The binder covers a largely helical surface of a thioredoxin-dependent peroxiredoxin from Actinomycetes, where nonpolar side chains lie among polar and charged ones, with loops alongside.

Target sequence: MTTQTGSIADQVTRLKTAMAGQAPVEVLAVFEAEQAELNTAGVPATAAAPGTRLPDVELITAEGSLVSLHTVTGGRPAVIVFYRGAWCPYCNIALKTYQDQLLPALAERGAALVAVSPQRPDGSLTMQQKHALEFPVLSDPGNALAGALGILTAPTAGAREAQAKVGLDLTSENADGTHTVPMPTVVITDANHTVRWIDIHPDYTARSEPAAILAALDAAQ

Starting sequence of the 67-residue minibinder: QLEEFLKRFIKFYEDTVEEKKLLKKGKAKKPKNENEQLVADFASNDDALEELDIMLDSFIYLYARAQ

Binder helices 1 and 2 mainly meet the target stretch from R14 to P24, while helix 3 runs from target Q11 past I93 to W87 and E173. All structures here are computer models, and the binding effects are estimates drawn from them that no experiment has checked. Each trial swaps binder residues in the working design, the best one so far.

Trial 1 combines L38Y in helix 2 with M55V in helix 3. L38 grazes target T17, G21 and Q22, while M55 rests on target L15 and M19. The pair is predicted to bind much worse. Y38 settles against target T17 and G21, but V55 reaches only target L15. Shortening the methionine may uncover a nonpolar patch, though either swap could be responsible.

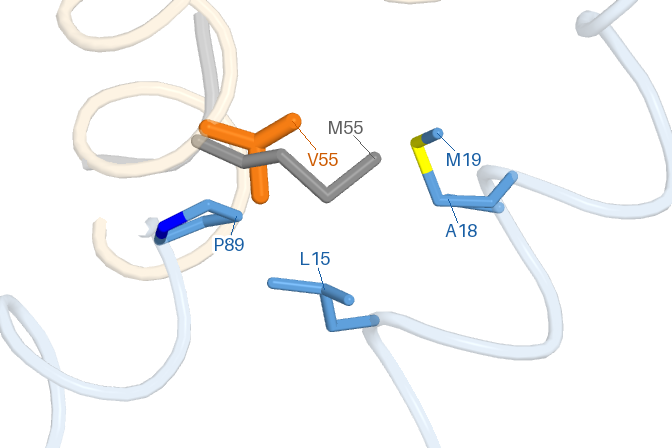
M55V beside target L15, A18, M19 and P89, with the old side chain gray, the new one orange and target residues blue. Throughout, dashed lines are the polar contacts of just the one model drawn; the text goes by what most predictions agree on, which may be fewer bonds.

Trial 2 makes D47Q and Y61L in helix 3. D47 hydrogen-bonds to target T5; Y61 lies against target A86, W87 and T126 and hydrogen-bonds to Q119. This variant is expected to be a weaker binder. Q47 only skims the surface, L61 has no stable partner, and binder S58 loses its hydrogen bond to target N92. Losing the tyrosine's ring and hydroxyl is a plausible cause, although it is not isolated.

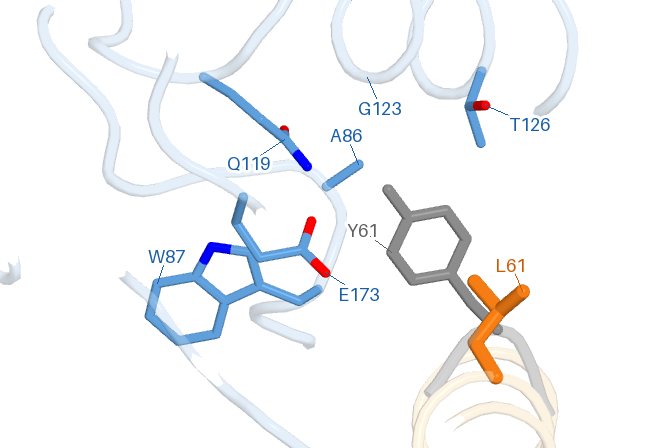
Y61L among target A86, W87, Q119 and T126.

In trial 3, E51T replaces a helix 3 glutamate that touches target Q11 and forms a salt bridge with target R14. The design is predicted to bind better, and the swap is kept. T51 both hydrogen-bonds to that arginine and presses against it. Exposed salt bridges often yield little because water competes for both charges, so a compact polar contact may be worth more.

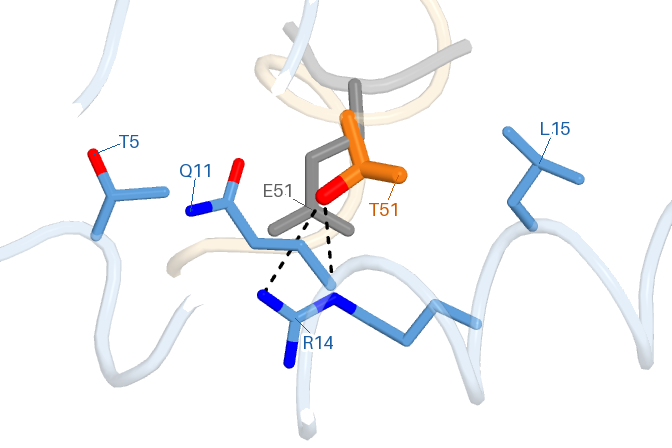
E51T with target T5, Q11, R14 and L15.

Trial 4, F59Y, adds a hydroxyl to a helix 3 ring that sits on target M19. The result is expected to be a weaker binder. Y59 still meets the methionine, but binder M55 loses contact with target A18, and binder I54 with target K96. The hydroxyl may suit these nonpolar surroundings poorly and nudge the helix.

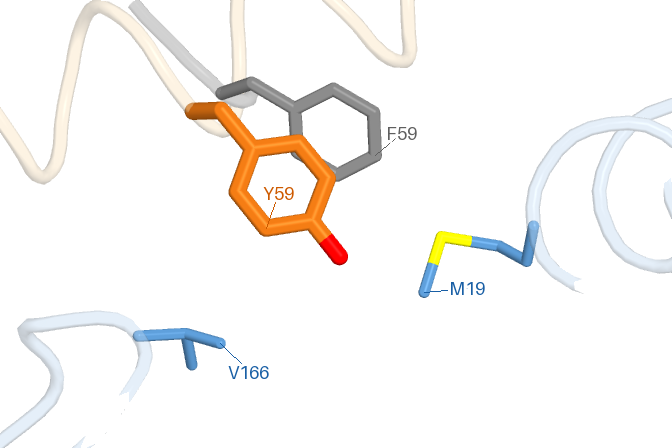
F59Y near target M19 and V166.

Trial 5 tries R65L near the end of helix 3. R65 forms salt bridges with target D122 and E173 and lies close to the positive target R120. With leucine the binder is predicted to bind better, so L65 joins T51 in the working design. It leans on target E173, although the salt bridges go, as does a hydrogen bond from binder Y61 to that glutamate. Relief of charge repulsion and leucine's liking for helices may outweigh those losses.

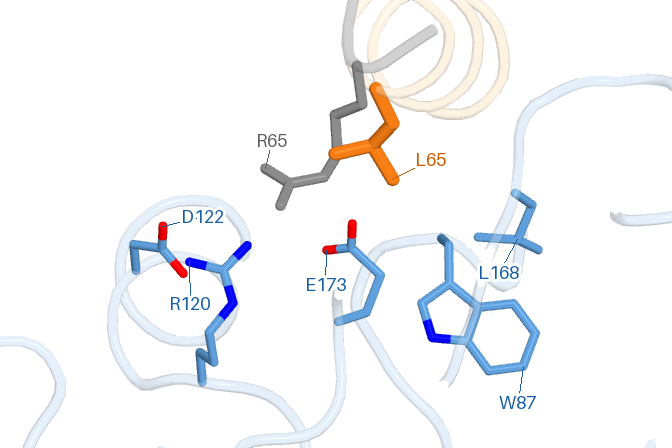
R65L with target R120, D122 and E173.

Trial 6 is A48Q, at a helix 3 alanine that just brushes target R14. It is expected to give a much weaker binder. Q48 presses on the arginine, and binder T51 loses its hydrogen bond there. The longer side chain probably gains its contact by disturbing a more useful one.

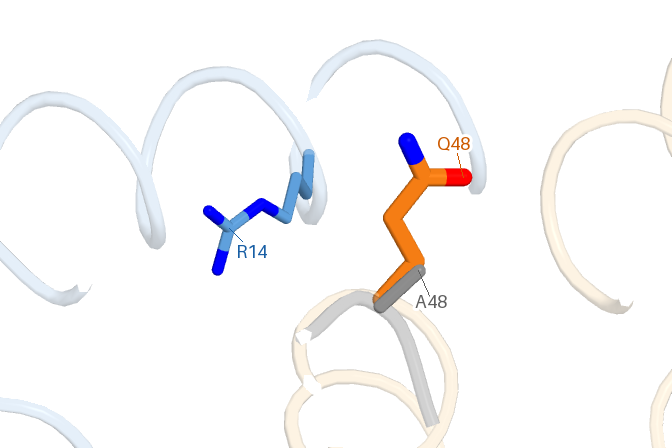
A48Q next to target R14.

In trial 7, F42Y alters the helix 2 ring covering target R14, T17 and A18. This design is predicted to bind far worse. Y42 stays against target R14 and A18 and hydrogen-bonds to their backbone, but no longer covers T17. The contacts do not readily explain so large a drop; perhaps burying a hydroxyl costs more than the new bonds repay.

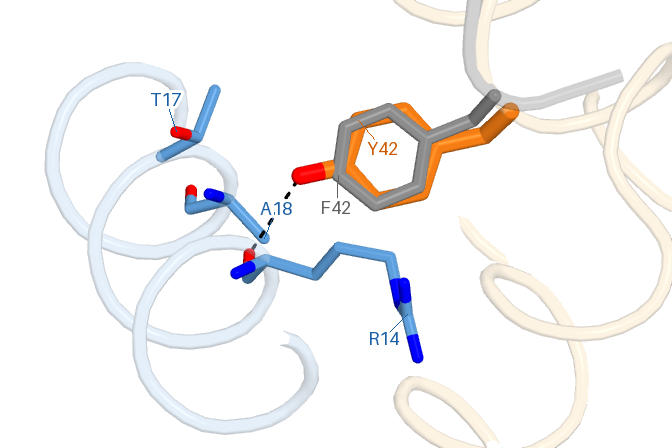
F42Y against target R14, T17 and A18.

Trial 8 pairs D47V with F59Y. In the working design, D47 lightly touches target T5 and R14, and F59 rests on target M19. A much weaker binder is expected. V47 makes fuller contact with both its partners, while Y59 nearly leaves the methionine. F59Y was already unfavorable alone, and removing a negative charge beside target R14 may add to the cost.

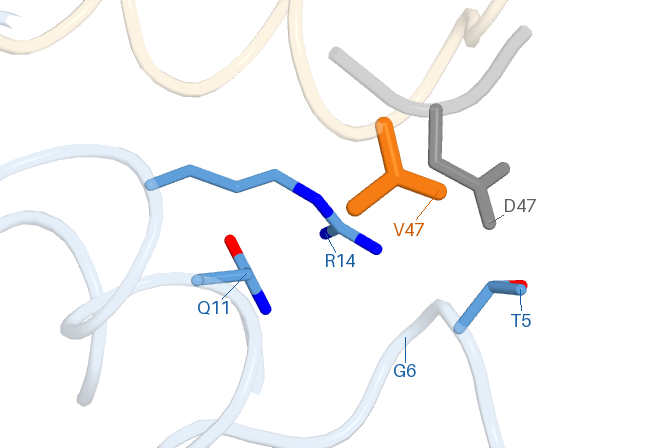
D47V near target T5, Q11 and R14.

Trial 9 makes T51E and M55L. T51 hydrogen-bonds to target R14 and touches both it and L15; M55 spans target L15, A18 and M19. Together the swaps yield a design predicted to bind much worse. E51 regains its salt bridge, and L55 trades target A18 for P89. Undoing trial 3 probably explains part of the loss, leaving leucine's share uncertain.

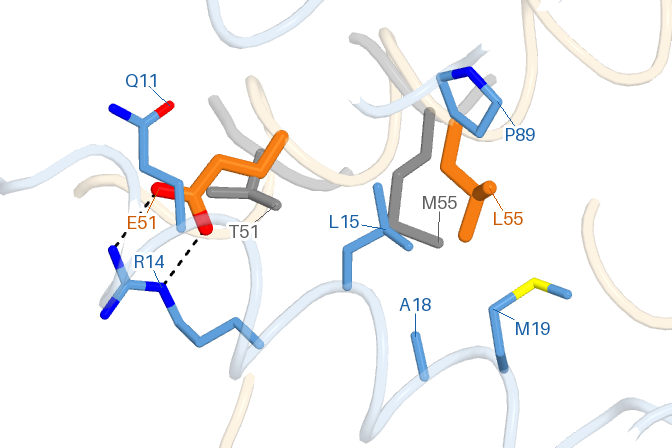
M55L and T51E with target R14, L15, A18, M19 and P89.

Trial 10, R8A, trims a helix 1 arginine that hydrogen-bonds to the backbone of target Q22. The trimmed design is predicted to bind worse. Alanine scarcely reaches that residue and has no side-chain donor, so the missing bond is the likely reason.

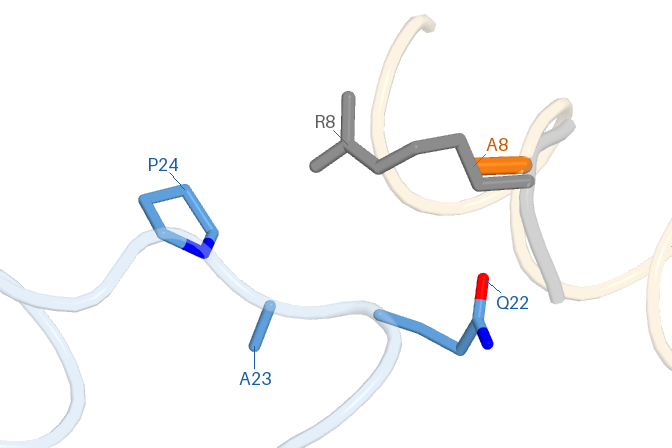
R8A beside target Q22, A23 and P24.

One turn along, trial 11 makes F12D, where the ring lies against target Q22. This is expected to be a far weaker binder. The model cannot place it reliably on the target, so there are no new contacts to interpret. A short, charged side chain may both remove packing and unsettle the binder's fold.

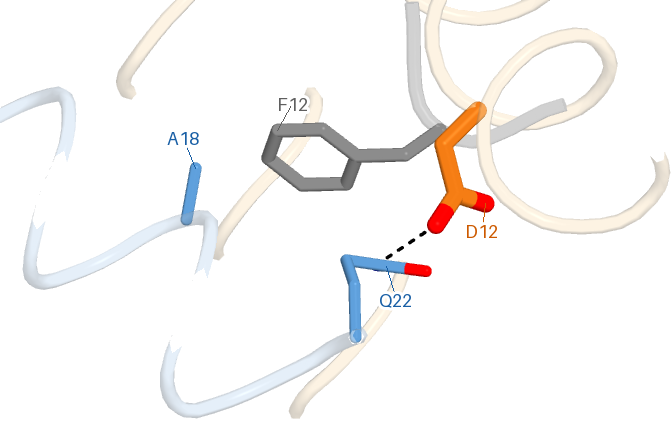
F12D with target A18 and Q22.

Trial 12 tries T51R, replacing the threonine that contacts target R14 and L15. The arginine version is predicted to bind much worse. R51 reaches instead to target Q11 and I93 and hydrogen-bonds to T97, while binder F42 and M55 lose target T17 and A18, respectively. A long, positive side chain probably fits poorly beside target R14 and shifts nearby packing.

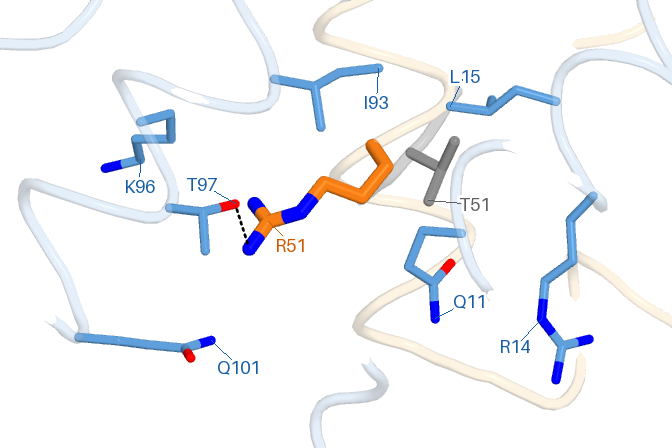
T51R among target Q11, R14, I93 and T97.

Trial 13 combines L2F in helix 1 with L62V in helix 3, where the leucines touch target V166 and L168, respectively. The combination is expected to be a stronger binder, and both swaps enter the working design. F2 stays on target V166, while V62 now meets target W87. A broader ring and a more compact branch may fit this nonpolar area better, but their contributions cannot be separated.

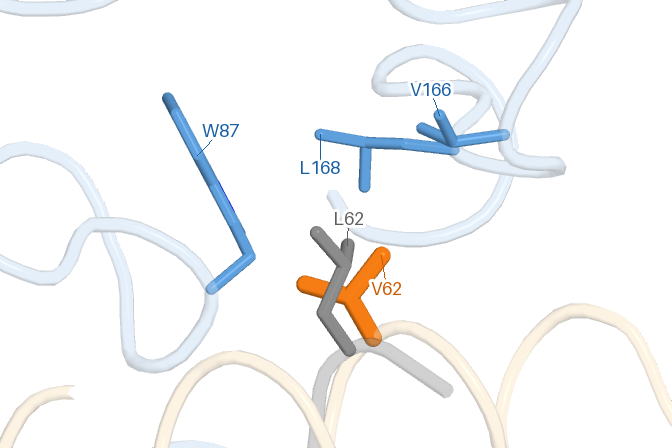
L62V with target W87, V166 and L168.

In trial 14, L52A shortens a helix 3 leucine in only marginal contact with target A18. The variant is predicted to bind worse. A52 has no lasting target contact, and binder T51 loses its hold on target R14, even as binder F9 and F12 gain contact with target A18. The leucine may support the interface indirectly by keeping the helices in position.

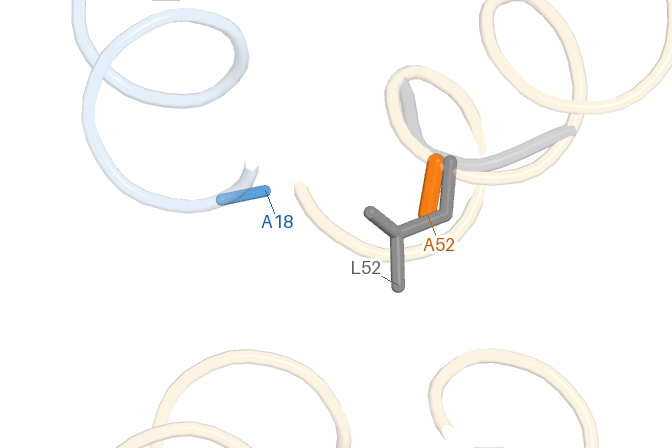
L52A near target A18.

Trial 15, A48S, returns to the alanine at the fringe of target R14. Predicted binding is about the same, and the working design keeps alanine. Serine likewise only brushes the arginine. Set beside A48Q, this suggests that size matters more than polarity here.

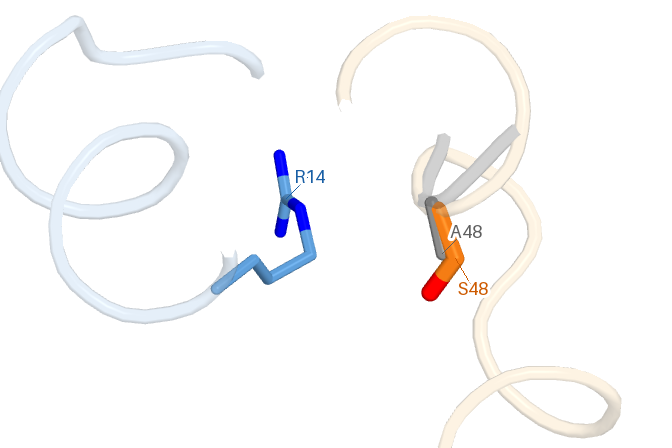
A48S next to target R14.

Trial 16 joins E50Y and T51L in helix 3. E50 sits near the similarly negative target D100, and T51 hydrogen-bonds to target R14 while touching L15. The pair is expected to make a much weaker binder. Y50 contacts target Q4 and K96 and hydrogen-bonds to D100; L51 touches target Q11, R14, L15 and I93. The threonine's hydrogen bond is gone, however, and binder F42 leaves target T17. Those losses may outweigh the added packing, though neither swap is tested alone.

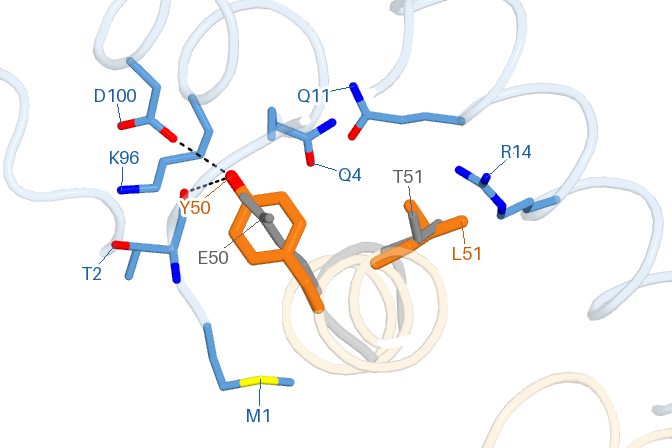
T51L and E50Y with target Q4, Q11, R14, K96 and D100.

The best design overall comes from trial 13. It carries L2F, E51T, L62V and R65L and is predicted to bind far better than the start.

Final sequence: QFEEFLKRFIKFYEDTVEEKKLLKKGKAKKPKNENEQLVADFASNDDALETLDIMLDSFIYVYALAQ

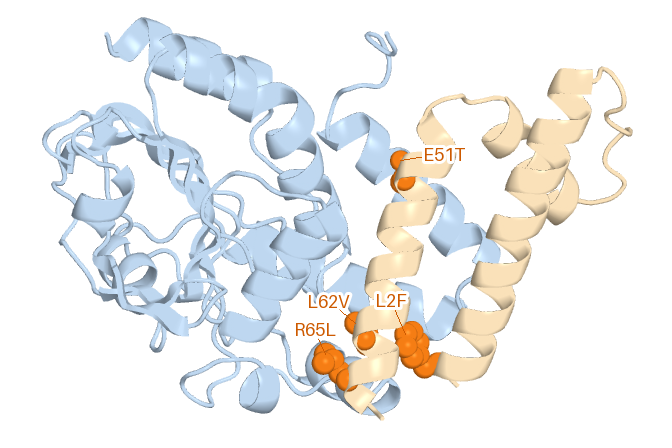
The final complex, with the target pale blue, the binder pale orange and side chains that differ from the start as orange spheres.

Along the target helix from R14 to Q22, the predictions favor phenylalanine at binder positions 12, 42 and 59, a hydrogen-bond donor such as arginine at 8, and a compact threonine at 51. They also favor a small side chain at 48 and a supporting leucine at 52. Binder M55 and Y61 appear worth keeping, though the evidence comes from paired swaps. Toward target V166, W87 and E173, nonpolar side chains are preferred: binder F2 and V62 together, and L65. Binder F5, F9, N35, I54 and S58 also form the modeled interface but are never varied.

The predictions argue against hydroxyls on the rings at binder positions 42 and 59, bulk at 48, aspartate at 12, and long charged side chains at 51. On this surface they tend to favor preserving the fit around target R14 and M19 over gaining extra contacts nearby.